User: A methionine sits amid the site on my target, a bacterial Co-chaperone DjlA N-terminal domain-containing protein. How does my 84-residue minibinder meet it?

Target: MANITKKKACGCACGAAKEALLTPADAIMAVAILAVSSDGKLDKSEIYDLENVLIMNPLFKEVEDAGGYLSCIASAIANKGRGTVLKKAASLLSQSLRETAYAWAVHVAASDRKVVGAEHKFLSELRKELKIHGVLAGKINAVVPMLYRTK

Starting binder: SEAEIRAKAEEYERFSKALFDEALAYLRFELREAKKDKEASKEIKEDIKELKRLYKEFLNAPDEGKKAVYKKIRDFFDRVVAGQ

Predicted structure:
Amino acid sequence: MANITKKKACGCACGAAKEALLTPADAIMAVAILAVSSDGKLDKSEIYDLENVLIMNPLFKEVEDAGGYLSCIASAIANKGRGTVLKKAASLLSQSLRETAYAWAVHVAASDRKVVGAEHKFLSELRKELKIHGVLAGKINAVVPMLYRTK
Amino acid sequence: SEAEIRAKAEEYERFSKALFDEALAYLRFELREAKKDKEASKEIKEDIKELKRLYKEFLNAPDEGKKAVYKKIRDFFDRVVAGQ
């Protein structure tokens, strides 16, 4: 009972006593969280923005507890630090999924308007860490705002 | 409990609205790009019609049935938008 209660924030299938990033899906979520929060602390609007990653990317189809999963990945960021998590995330991703992770980071950063300068700096760092080609990054940066047009 | 059922229904409402809005925007963009291809345009229009039908089904579902319809919308999104 006590061990389960103390681990209640981790609802993911990441294994015993871990808040580790184990799968490409975990890496994509970690990158998305870092795009809106460098320390993993999330407010309600950021949680809602991150839910879009869970519900719109098929890699998360089996996640039944969205809040628990987000908390699990956010705790890994808080415990290990931004730089360690980013390098681990990069190691888990194929080049194709690095591009997916970058696209989601751009998407969630566009939805969250609280830390615009820090978000742009992170996206630049992320592009370099994941080795995203400049032409593709430019297309991703241009397309995401198109999703919110009203005219 | 009723409160727990309502709280989960509110979550599925948020999820289904986000999926609907995104899928509709995507399909309208695709329809514009396909305007000179009659076969593609017809297929995209049928996808928009099905998306709207699913969302109407979701809005009409009782709270305890919201999850099942949400999953239909998610399966539609995965297949049509995400290419799965």

Advisor: The structures here are predicted, and every binding outcome is computed from them rather than measured. That methionine, target M56, lies against binder L19 and E22 in helix 1 and F77 in helix 3. Its neighbour I55 touches binder F15, L19 and R74. Around them, binder side chains form salt bridges with target E51, K61 and E64.

User: Does A25→R/A40→L improve the binder's complementarity with the target?

Advisor: No, predicted binding worsens sharply. Binder A25 in helix 1 grazes target L147, while A40 in helix 2 has no lasting contact. The variant cannot be placed reliably, so contacts don't explain the loss.

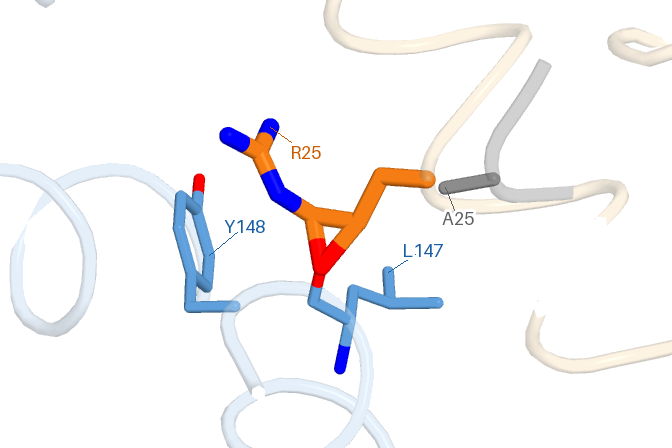
A25→R near target L147 and Y148, with the old side chain gray, the new one orange and target residues blue. Only one of the repeated predictions is pictured each time, with dashes for its possible hydrogen bonds; the text goes by what most predictions agree on, which may be fewer bonds.

User: What's the likely effect of E22→D/F77→I?

Advisor: Likely a large loss in binding. Both original side chains rest against target M56. Their smaller replacements may fail to reach it, though there is no dependable model of this complex.

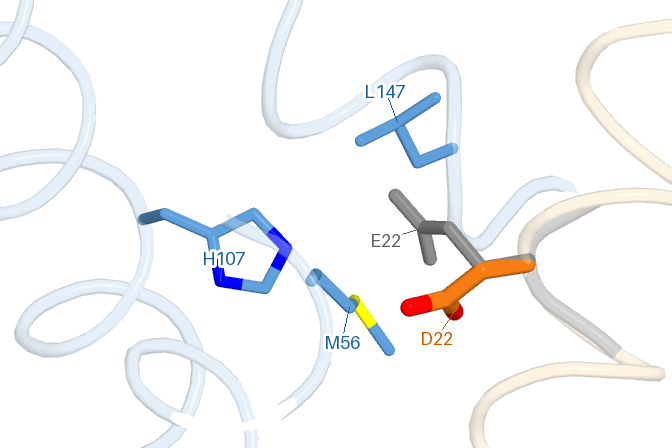
E22→D, overlaid on the earlier pose, with target M56, H107 and L147.

User: Should I prioritize F15→I/R74→Y when choosing binders to make?

Advisor: No, predicted binding falls steeply. Binder F15 covers target E51 and I55, and R74 hydrogen-bonds to the target backbone at L54, I55 and N57. Tyrosine cannot match arginine's several hydrogen-bond donors, but the variant's placement is uncertain and either change could be responsible.

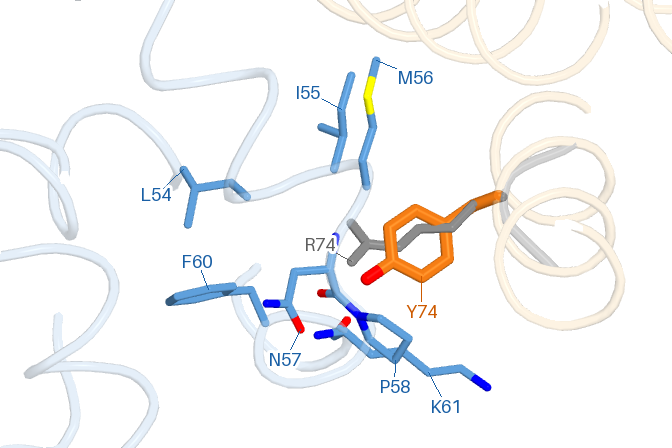
R74→Y, overlaid on the earlier pose, with target L54, I55, N57 and K61.

User: Does A18→L/A82→L improve the fit?

Advisor: No, modelled binding is far worse, with no clear docking position. Binder A18 in helix 1 brushes target N52, I55 and M56, while A82 in helix 3 meets target P58. Leucine may crowd one of these spots.

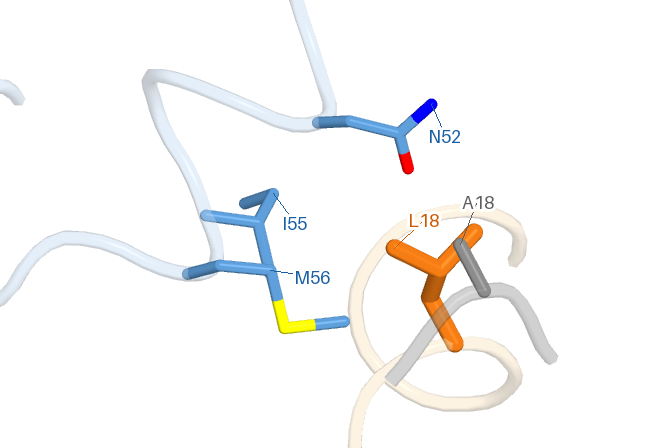
A18→L beside target N52, I55 and M56.

User: What should I expect from A40→L/D78→W?

Advisor: Likely a gain in binding, making this the running best. Binder D78 in helix 3 touches target P58. W78 lies against both P58 and K61 and hydrogen-bonds to the target's I55 backbone. Its indole plausibly suits this loop by offering proline a flat face and the backbone an NH. Binder L40 still makes no lasting contact, although neither change is tested alone.

Elsewhere, binder E22 gains a hydrogen bond to target H107, and binder F29 settles against target M146 and L147. Binder K67 and K71 lose their salt bridges to target E64, and R74 its bond to target L54.

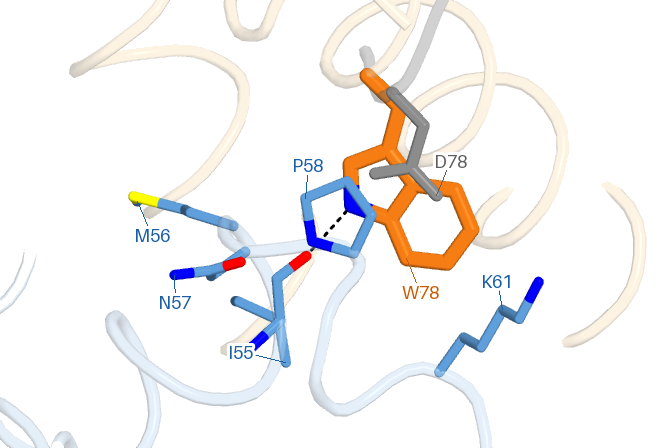
D78→W with target I55, P58 and K61.

User: Building on that, should I prioritize A18→I/F29→W?

Advisor: No, predicted binding falls. Binder I18 meets target I55 more fully than alanine does, but W29 in helix 1 loses target M146 and L147. Binder L19 also leaves target M56, and E22 loses hydrogen bonds to target H107 and Y148. The salt bridges to target E64 return, apparently without compensating.

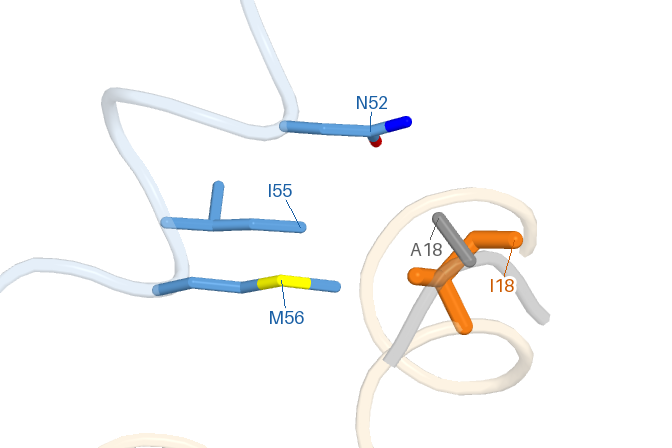
A18→I beside target N52, I55 and M56.

User: Does F15→N/E22→Y improve complementarity?

Advisor: No, computed binding worsens. The smaller binder N15 keeps target I55 but loses E51. Binder Y22 keeps target M56 and trades the hydrogen bonds to H107 and Y148 for contact with L147, which binder F29 gives up. The added ring seems a poor exchange for those bonds.

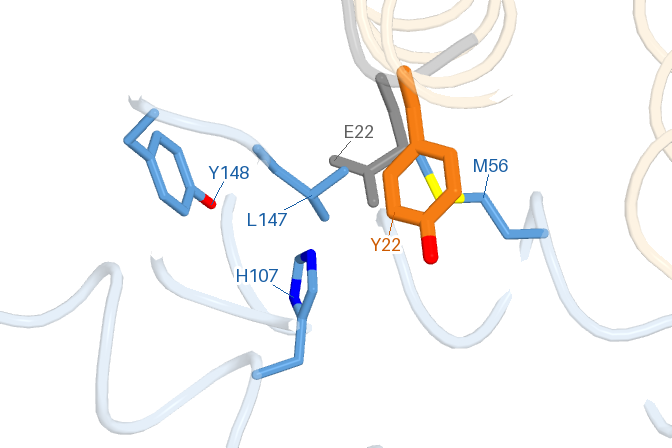
E22→Y with target M56, H107, L147 and Y148.

User: What's the likely effect of R14→Y/Y26→N?

Advisor: Likely a large loss in binding, with no trustworthy placement. In helix 1, binder R14 lies along target Y48 and pairs with E51, while Y26 skims target L147. Tyrosine cannot form that salt bridge, which may contribute.

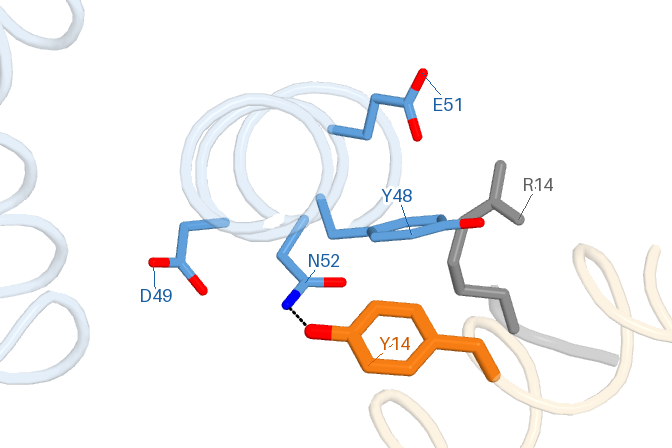
R14→Y with target Y48, D49, E51 and N52.

User: Is F15→Y/A82→L worth prioritizing?

Advisor: No, expected binding drops. Binder Y15 retains target E51 and I55, and L82 retains target P58. Binder Y26 even gains contact with target L147, and W78 a hydrogen bond to the target's M56 backbone. The contacts don't explain this result.

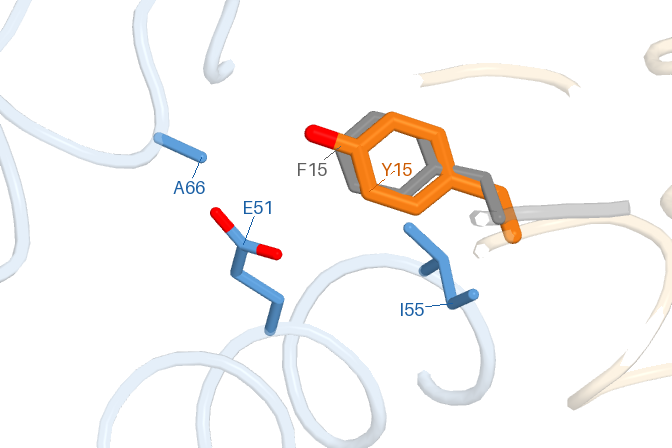
F15→Y with target E51, I55 and A66.

User: Does F29→Y/F77→G make a better interface?

Advisor: No, predicted binding worsens greatly. Binder Y29 keeps target M146 and L147, but G77 has no side chain to cover target M56, and binder A82 leaves target P58. Glycine may also loosen helix 3, though this step doesn't isolate it.

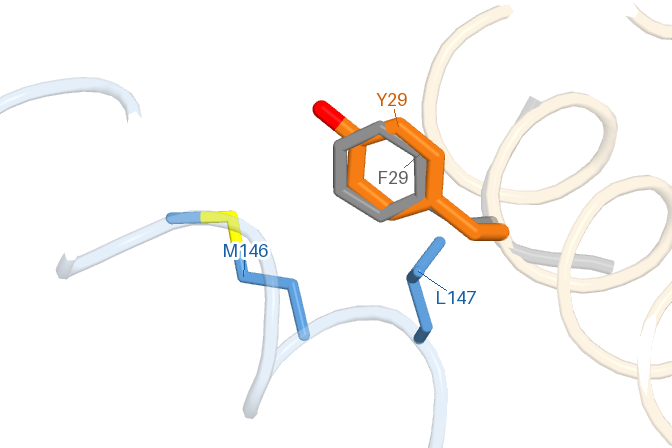
F29→Y with target M146 and L147.

User: What would L19→F/Y70→F do?

Advisor: Likely cause a large loss in binding. Binder F19 meets target I55 and M56 as leucine does, while position 70 in helix 3 loses its faint touch on I55. Binder W78's backbone hydrogen bond shifts from target I55 to M56. Extra bulk at 19 might disturb the seating, but these small differences hardly explain the drop.

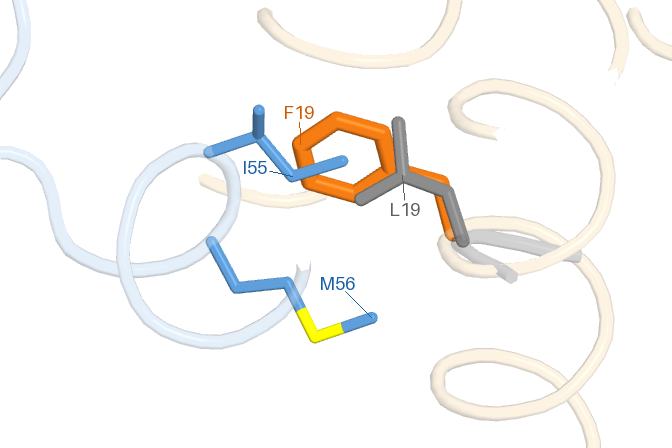
L19→F with target I55 and M56.

User: Should I prioritize F29→P/W78→M?

Advisor: No, modelled binding falls. Binder P29 loses target M146 and L147, and proline tends to disrupt helices. Binder M78 touches target M56 and P58, but lacks tryptophan's contact with K61 and bond to I55. Binder R74 picks up a bond to that backbone, while E22 loses its bond to target Y148.

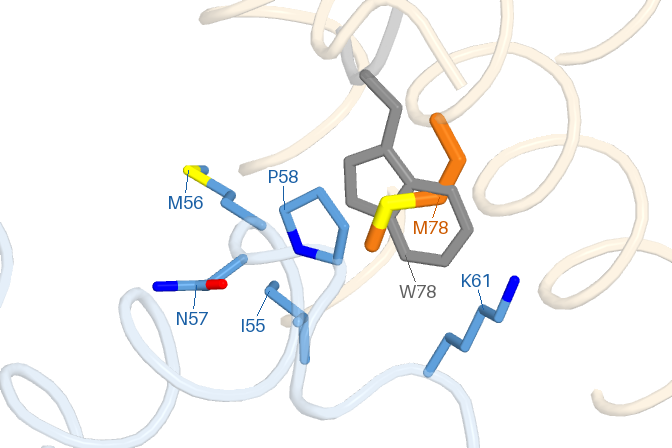
W78→M with target I55, M56, P58 and K61.

User: Does F15→V/F77→M improve complementarity?

Advisor: No, predicted binding is much worse, and the variant finds no convincing position. This step removes the binder's rings from target E51 and I55 on one side and M56 on the other, plausibly leaving the hydrophobic centre poorly covered.

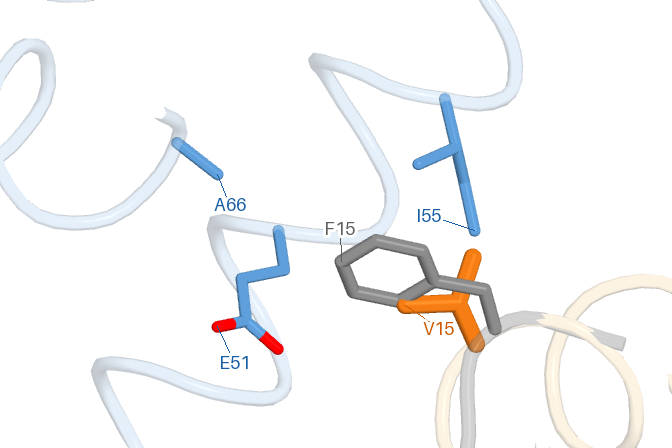
F15→V, overlaid on the earlier pose, with target E51, I55 and A66.

User: What's the likely effect of F15→N/F77→H?

Advisor: Likely a loss in binding. Binder N15 keeps only target I55, while H77 still meets target M56, now joined by binder W78. Binder F29 loses target L147. These more polar replacements probably suit the greasy patch less well than phenylalanines.

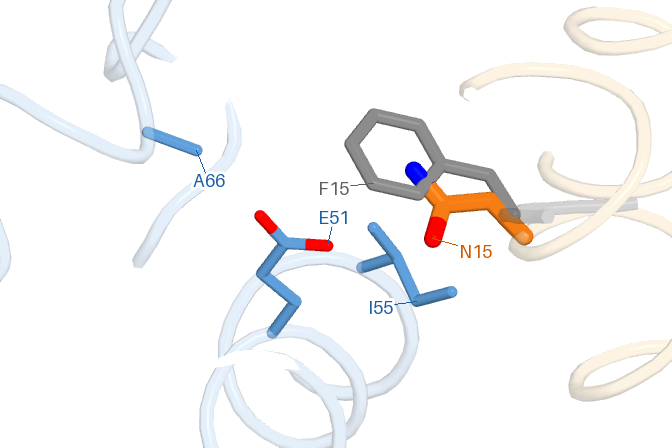
F15→N with target E51, I55 and A66.

User: Should A25→R/E30→M be a priority?

Advisor: Yes, predicted binding rises, and this becomes the running best. Where alanine only grazes target L147, binder R25 lies along L147 and Y148 and hydrogen-bonds to L147's backbone. Arginine's long stem and polar tip seem suited to this double role. Binder position 30 in helix 1 has no lasting contact before or after, and E22 loses its bond to target Y148.

A25→R also appears in the unfavourable first step, so any benefit apparently depends on context, perhaps W78 or M30.

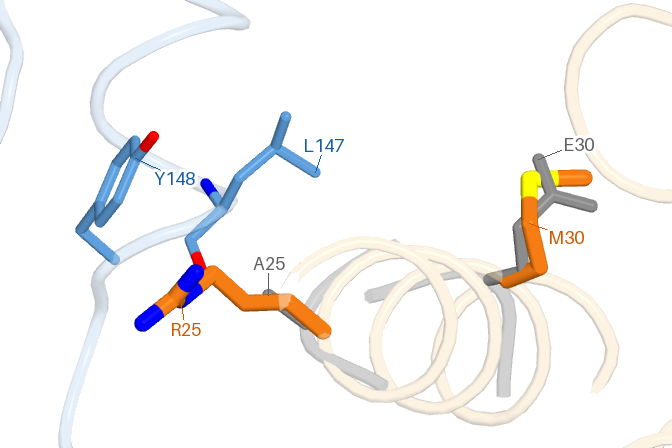
A25→R/E30→M with target L147 and Y148.

User: From there, does L19→R/R25→A improve the fit?

Advisor: No, computed binding worsens sharply. Binder R19 touches target I55 and bonds to its backbone but leaves M56, while binder W78 loses its own bond to I55. Binder A25 touches target L147 without the hydrogen bond or the Y148 contact. A charge in the hydrophobic centre and a weaker edge may both hurt.

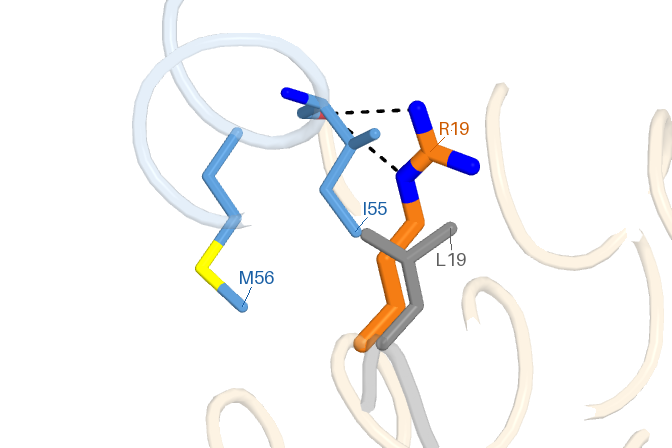
L19→R with target I55 and M56.

User: What should I expect from R74→L/W78→E?

Advisor: Likely a large loss in binding, with no reliable arrangement of the complex. In the running best, binder R74 only brushes target I55 and K61, whereas W78 engages target I55, P58 and K61. Losing the indole is therefore the likelier cause, though the changes aren't separated.

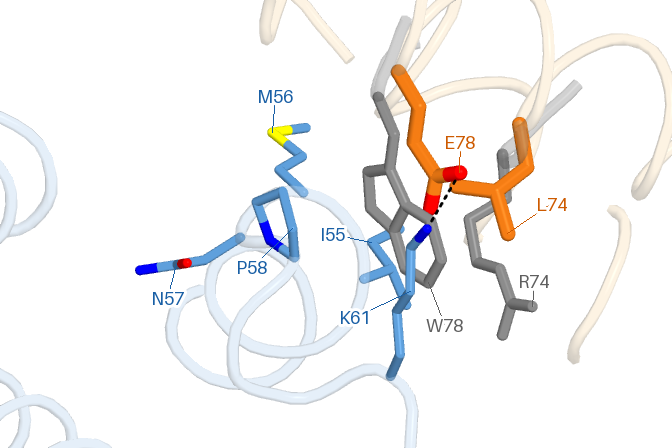
R74→L/W78→E with target I55, M56, N57, P58 and K61.

User: Which design is best overall, and what does this target want?

Advisor: The best carries A25→R/E30→M/A40→L/D78→W. It is predicted to bind far better than the start, with a confidently modelled interface.

Final binder: SEAEIRAKAEEYERFSKALFDEALRYLRFMLREAKKDKELSKEIKEDIKELKRLYKEFLNAPDEGKKAVYKKIRDFFWRVVAGQ

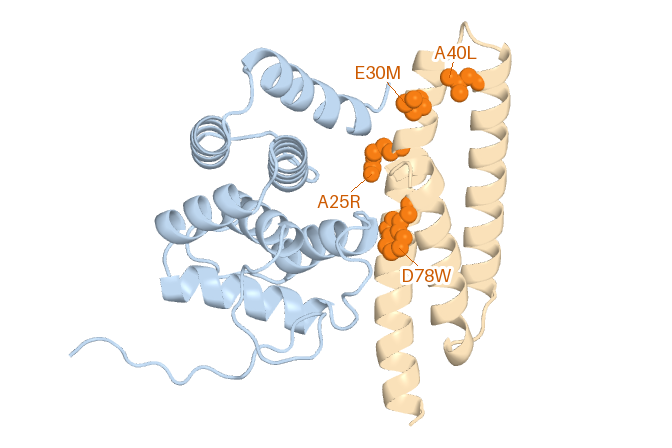
The whole final complex, with the target pale blue, the binder pale orange and side chains that differ from the start as orange spheres.

The predictions favor hydrophobic cover for target I55 and M56, supplied by binder F15, L19 and F77. Beside that centre, they favor tryptophan at binder 78, lying against target P58 and K61 and bonding to the backbone. Along helix 1, they favor R14 pairing with target E51, E22 reaching target H107, R25 engaging target L147 and Y148, and F29 covering target M146 and L147. Salt bridges to target E64 appear dispensable.

They argue against smaller or more polar residues at binder 15 and 77, charge or bulk at 19, larger residues at 18 and 82, and replacing F29 or W78. Because every step pairs two changes, these single-position preferences remain inferences.